Scientist: The target is a cyclic phosphodiesterase-like protein from a Chthoniobacterales bacterium.

Target sequence: MVAFWLMPAVHEAALLDSLVRRLVEEHSAPVFEPHLTLFAGKIAAQPALHALRTVRVRPLYELRVERIGYSDEFTKTFFIQFCHSAELQQLSDALSSSVSASGSYELNPHLSLLYKKLPRRTKAKLASVISVPFRQVNFDRLQVVAGNDHTAQGEDVASWKTLAVRRLNDTL

Starting binder: GAAALMPRLSERGRPLFRAILADPEAWFRYPLRQRRRLASQFENERQFREVERLARAELRRRRRAR

Modelled complex:
């Protein structure tokens, strides 16, 4: 499994990483880099690396925070939900086309804060007391990550491996 | 300067200060209201203003070096 991640700009990333690490410590969960998944699938690494280098990108993606949410899905344990963005959808579609994916990926723009099986009421409590100090997040890097075919438990998250990173505002 | 301020920052404030110094240009593209929201990681207004002063000095240094 290979995924394309959009990465928060350094200032938001500093706060998001601190929040993630606190939640990880409090809940004995795996550490990870805060990210937004644009597209994921059964993709060979070389087509993904080529797509990373060649896809047309904006120099920055600014996404509005909609809410903090939770669910019973492990991959959406506790997360920031972003409003829909046509520009983001275009990037996701371009990546899918570049790697010749035959299925459609349903883009759901969110950034996970925690991956852990927890009682629903614990997640609801987290959502009621945790807030973030930004109304939008800037994203400025695109990253290719390899992982297991399914992300169902902490070992899957811990196994994520970055293959390459591209700065979006690389015009120099 | 930055070396003198860093030890006085809290564990929450230090990562943000490092990020601000790493990319002061991007930092100042945020409106002040947004910067103040992020600056809740600093202990008080005086500390925030010292961070902003040092960040502007770093930005000026980088622009001269271009």
């Amino acid at each position: 499994m290979v995924a394309f991640w959009l990465m928060p700009a350094v200032h938001e990333a500093a706060l998001l990483d601190s929040l993630v690490r606190r939640l990880v410590e409090e809940h004995s969960a795996p550490v990870f880099e805060p990210h937004l998944t644009l597209f994921a699938g059964k993709i060979a690494a070389q087509p993904a690396l080529h797509a990373l280098r060649t896809v047309r990108v904006r120099p920055l993606y600014e996404l509005r925070v909609e809410r903090i949410g939770y669910s019973d899905e492990f991959t959406k344990t506790f997360f920031i939900q972003f409003c829909h963005s046509a520009e983001l959808q275009q990037l996701s579609d371009a990546l899918s086309s570049s790697v010749s994916a035959s299925g459609s990926y349903e883009l759901n723009p969110h950034l996970s804060l925690l991956y852990k099986k927890l009682p629903r009421r614990t997640k609801a409590k987290l959502a009621s007391v945790i807030s973030v100090p930004f109304r939008q997040v800037n994203f400025d890097r695109l990253q290719v990550v390899a992982g297991n075919d399914h992300t169902a438990q902490g070992e899957d998250v811990a196994s994520w491996k970055t293959l390459a990173v591209r700065r979006l505002n690389d015009t120099l | 300067g930055a070396a003198a301020l860093m030890p006085r920052l809290s564990e929450r404030g230090r990562p943000l200060f490092r990020a601000i110094l790493a990319d002061p240009e991007a930092w100042f593209r945020y409106p002040l209201r947004q910067r103040r929201r992020l600056a809740s990681q600093f202990e008080n207004e005086r500390q925030f203003r010292e961070v902003e002063r040092l960040a502007r000095a770093e930005l000026r240094r980088r622009r001269r070096a271009r």

Nothing here is measured; both structures and outcomes are computed predictions.

Would R37I, in the binder's fourth helix, disrupt binding?

Colleague: Yes, binding is predicted to suffer. Binder R37 rests against target R135 despite their shared positive charge. Isoleucine removes that repulsion, yet the variant has no reliable placement on the target. A branched hydrocarbon may be a poor neighbour for this charged spot. The starting design remains our template, the best design so far.

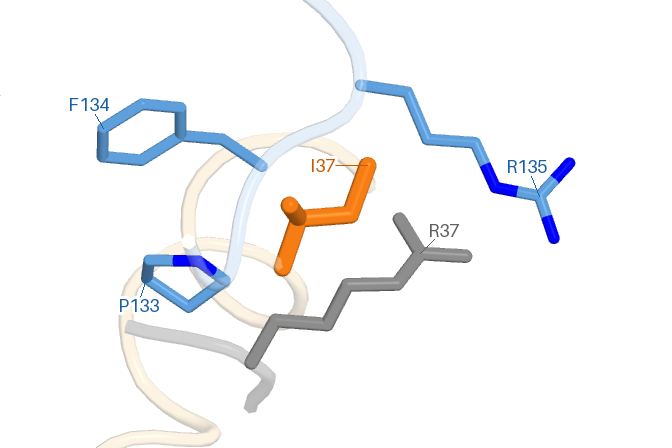
Binder change R37I beside target P133, F134 and R135, with the old side chain gray, the new one orange and target residues blue. Each close-up shows one of several predicted models, with close polar atoms joined by dashes; the text goes by what most predictions agree on, which may be fewer bonds.

Scientist: Is the interaction likely to be reinforced by A26G with W27F, in helix 3?

Colleague: No, it is predicted to be undermined. Binder W27 lies against target H11, which binder A26 only grazes, and with both changed the docking becomes uncertain. The smaller ring may cover the histidine less well, or glycine may loosen the helix; the pair doesn't tell us which.

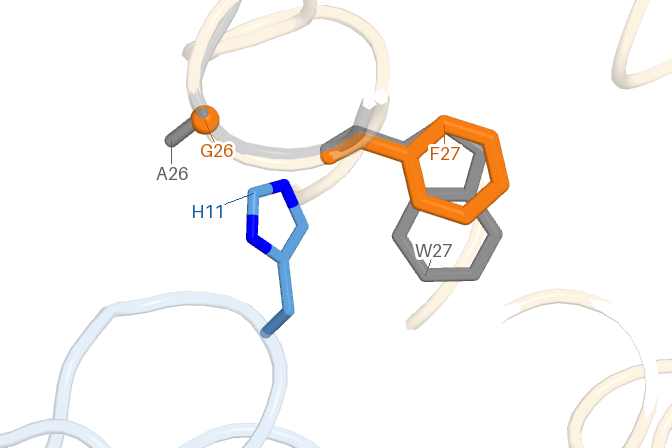
Binder changes W27F and A26G near target H11, with the variant laid onto the template's pose.

Scientist: How does L16A with R37K compare: better binder, worse or equivalent?

Colleague: A far worse binder, by prediction. Binder L16, in helix 2, contacts target H11 and L15, and alanine would remove most of that nonpolar surface. Lysine keeps the positive charge near target R135. No dependable arrangement emerges, and neither change can be blamed alone.

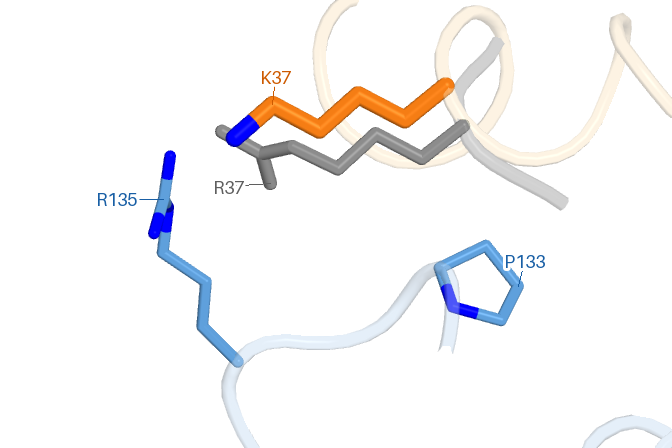
Binder change R37K near target P133 and R135, superimposed on the template's pose.

Scientist: Could P15E, in helix 2, cost the binder some of its grip?

Colleague: Yes, the predicted grip loosens. Binder P15 only brushes target A14 and S18, and the glutamate variant cannot be placed with confidence. Such light contacts don't explain the loss.

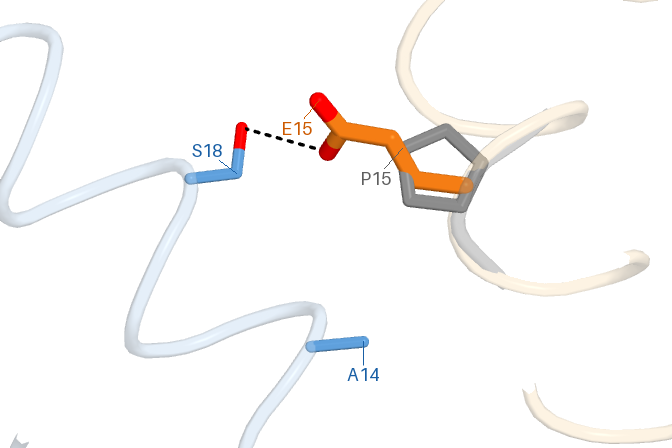
Binder change P15E beside target A14 and S18.

Scientist: Would A26E together with Q41S disrupt binding?

Colleague: Yes, modelled binding weakens. Binder A26 sits at the edge of target H11, while binder Q41, in helix 4, leans on target L15. Serine may be too short to reach that leucine, but the variant's position is unresolved, and the glutamate could also contribute.

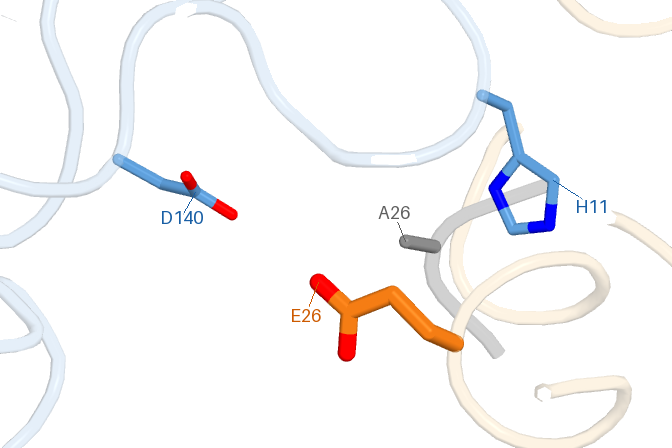
Binder change A26E with target H11 and D140.

Scientist: Is R46A, in helix 5, likely to reinforce the interaction?

Colleague: No, the prediction leaves it about as is. Neither arginine nor alanine makes a lasting contact with the target here. We keep the starting template.

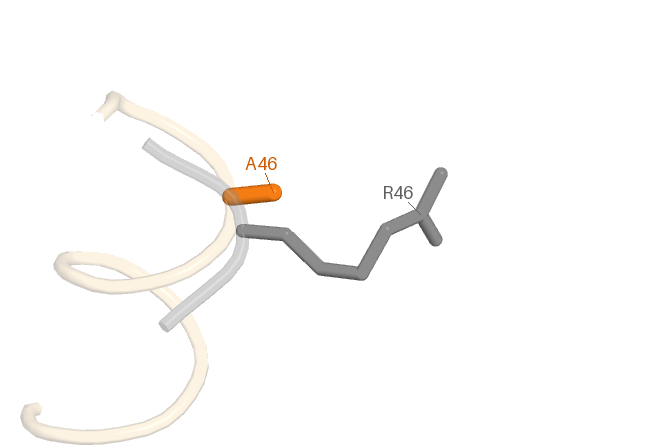
Binder change R46A, with no target residue close enough to draw.

Scientist: Evaluate L16E: better, worse or equivalent?

Colleague: Far worse in predicted binding. The leucine's packing against target H11 and L15 gives way to an uncertain pose. This time binder position 16 changes alone, which suggests that a charged carboxylate is poorly tolerated against this largely nonpolar patch.

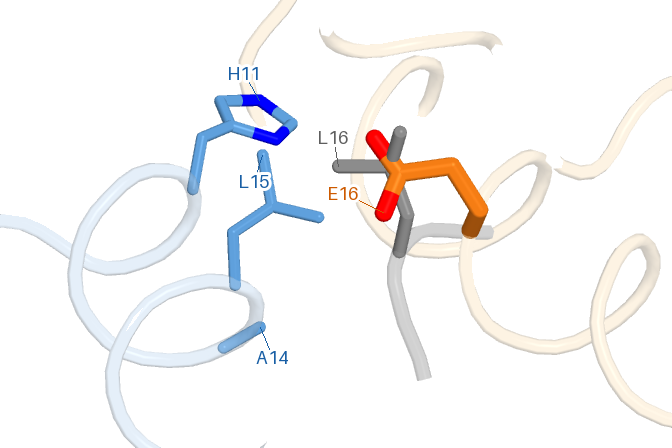
Binder change L16E beside target H11, A14 and L15.

Scientist: Could L16V with D23W cost the binder some grip?

Colleague: Yes, the computed grip slackens. Binder D23, in a loop, has a backbone hydrogen bond with target H11, and the variant settles into no clear position. Valine may fall short of target H11 and L15, or tryptophan may distort the loop, but their effects can't be separated.

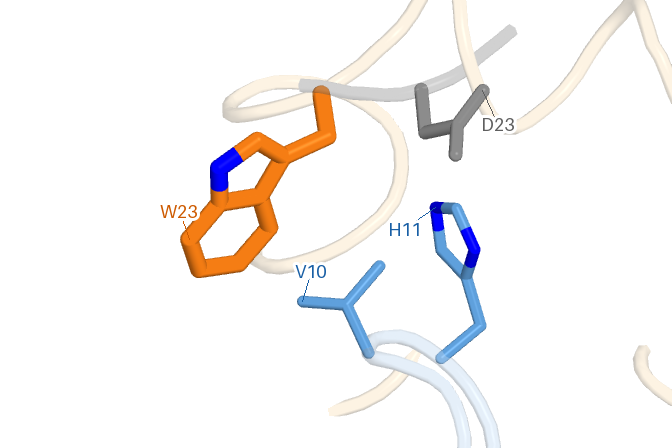
Binder change D23W beside target V10 and H11.

Scientist: Would Y30I with R37N disrupt binding?

Colleague: Yes, binding is expected to weaken. Binder Y30, in a loop, touches target H11 and E12 and hydrogen-bonds to the latter. Isoleucine's side chain cannot make that bond, which may matter. However, asparagine also replaces the arginine that meets target R135, and the new contacts are too uncertain to read.

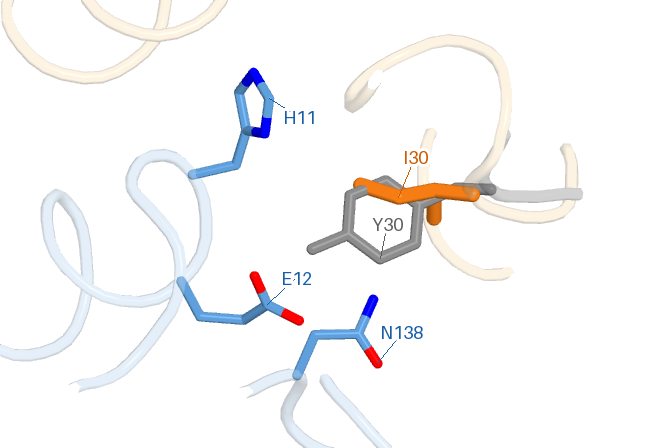
Binder change Y30I near target H11, E12 and N138, overlaid on the template's pose.

Scientist: Is the interaction likely to be reinforced by Q41N?

Colleague: No, the prediction has it undermined. Binder Q41 lies against target L15, whereas the asparagine variant lacks a trustworthy pose. It keeps the amide but is one carbon shorter, so reach probably matters. The template is still the starting design.

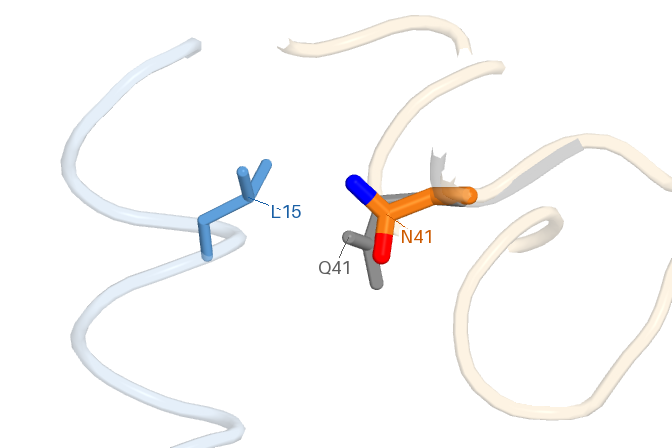
Binder change Q41N near target L15, superimposed on the template's pose.

Scientist: How do you rate Y30R with R37S: better, worse or equivalent?

Colleague: A better binder, as predicted. Binder R30 still rests on target H11, now hydrogen-bonds to it, and replaces tyrosine's hydrogen bond to target E12 with a salt bridge. Binder S37 removes the like charge beside target R135 and hydrogen-bonds to the backbone of target P133. Elsewhere, binder Q34 gains a hydrogen bond to target E62, while binder I20 loses contact with target H11.

Both changes plausibly improve the charge match, so neither gets sole credit. Both go into the new template.

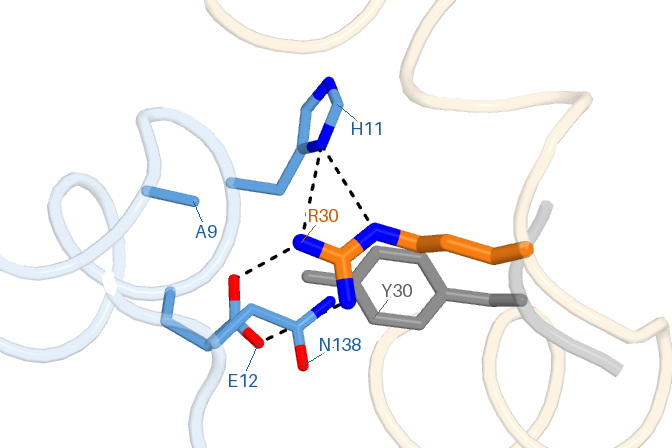
Binder change Y30R among target A9, H11, E12 and N138.

Scientist: Could R46A cost this new template some grip?

Colleague: No, the predicted grip stays about as before. Binder position 46 again has no persistent target contact with either side chain. Binder Q34 picks up a hydrogen bond to target N138, without evident benefit, and the template keeps R46.

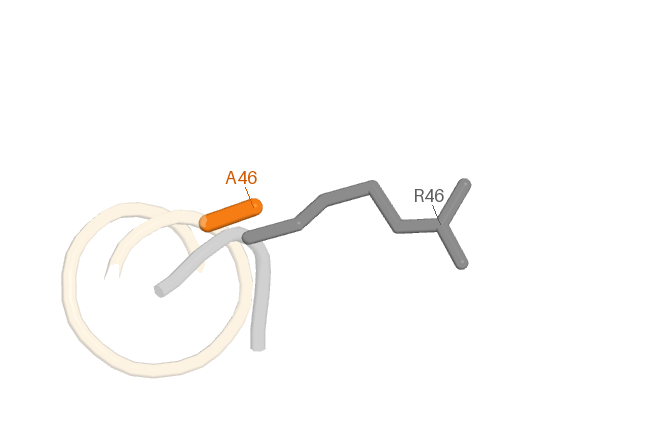
Binder change R46A, with no target residue within drawing range.

Scientist: Would P15E disrupt binding on this template?

Colleague: Yes, computed binding weakens. In place of proline's glancing contacts with target A14 and S18, glutamate forms a salt bridge with target R21. That looks favourable, so the contacts don't account for the result. Since both templates prefer proline, it may help shape helix 2.

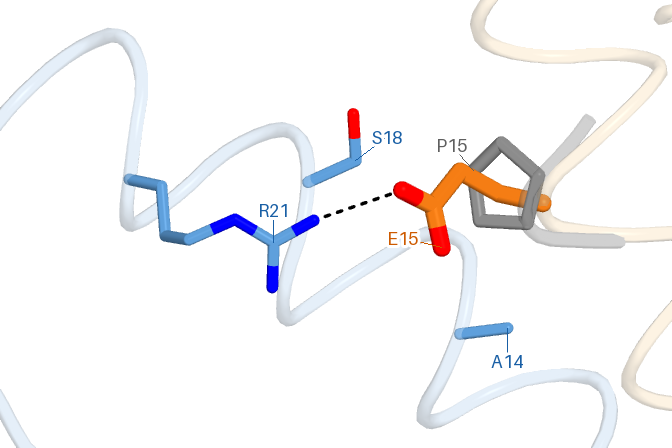
Binder change P15E with target A14, S18 and R21.

Scientist: Is R12I, in helix 2, likely to reinforce the interaction?

Colleague: Yes, it is predicted to be greatly reinforced. Binder R12 puts a positive charge near target R22, whereas isoleucine nestles against target L15. The gain probably comes from relieving repulsion while adding nonpolar contact. I12 joins R30 and S37 in the template.

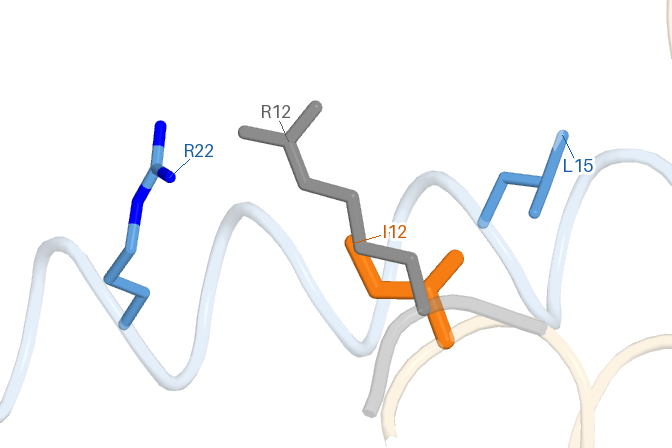
Binder change R12I beside target L15 and R22.

Scientist: Evaluate I12S with R29Q: better, worse or equivalent?

Colleague: A worse binder in the prediction. Serine only skims target L15, where isoleucine packs. In helix 3, binder R29 lightly touches target N169 and L172, while glutamine holds no steady contact. Binder Q41 gains contact with target P133, but binder A19 loses its backbone hydrogen bond with target H11. Reduced cover of the leucine is a plausible cause, though not isolated here. Neither change is kept.

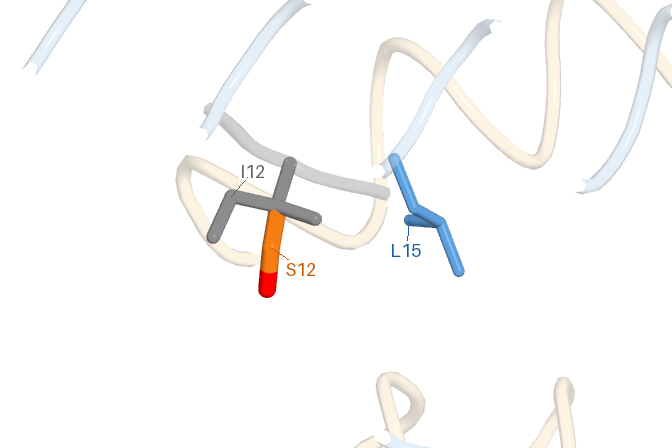
Binder change I12S beside target L15.

Scientist: Could L38I, in helix 4, cost the binder some grip?

Colleague: Yes, the modelled grip loosens. Binder L38 sits against target F134, but isoleucine meets target E12 instead, and binder L16 loses contact with target H11. Branching closer to the backbone may steer the side chain from an aromatic partner toward a less suitable charged one. The template keeps L38.

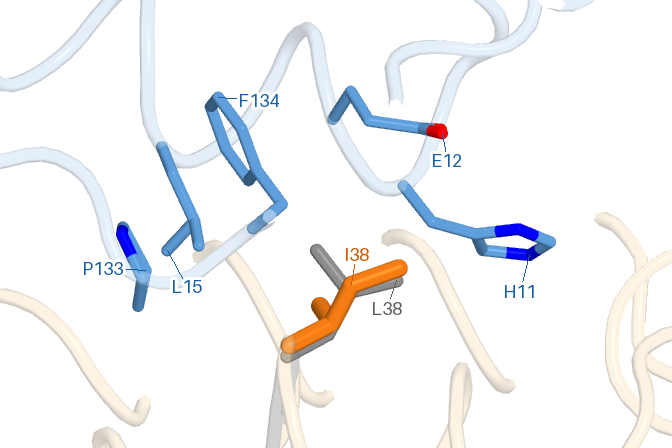
Binder change L38I among target H11, E12, L15, P133 and F134.

Scientist: Which design comes out best overall?

Colleague: The one carrying R12I, Y30R and R37S. It has a confidently modelled interface and is predicted to bind far better than the start.

Final binder: GAAALMPRLSEIGRPLFRAILADPEAWFRRPLRQRRSLASQFENERQFREVERLARAELRRRRRAR

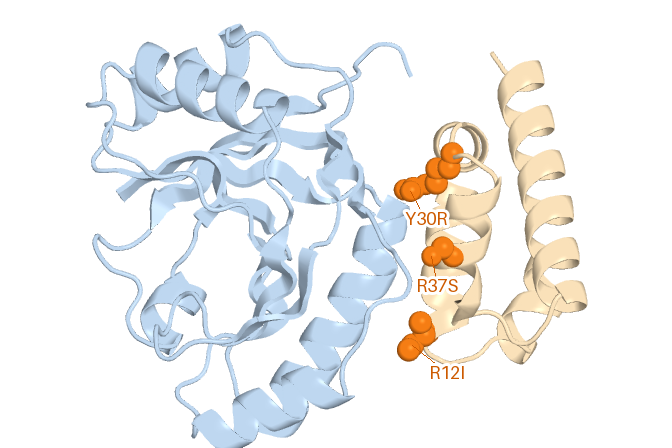
The whole final complex, with the target pale blue, the binder pale orange and side chains that differ from the start as orange spheres.

Scientist: What does this target want from a binder?

Colleague: The predictions favour surrounding target H11 and L15. Binder I12 and L16 supply sizeable nonpolar side chains at target L15, joined by the long side chain of Q41. Binder L16, A19 and W27 enclose target H11, with backbone hydrogen bonds involving binder A19 and D23. Leucine at binder position 38 suits target F134.

Around that core, they favour matched polar groups: binder R30 at target H11 and E12, together with a small hydrogen-bond donor, binder S37, at the backbone of target P133, and binder Q34 at target E62.

They disfavour a positive charge at binder position 12, a negative one at 16, shortening Q41, replacing P15 with glutamate, and isoleucine at 37 or 38. An added salt bridge or a removed repulsion does not by itself ensure better predicted binding.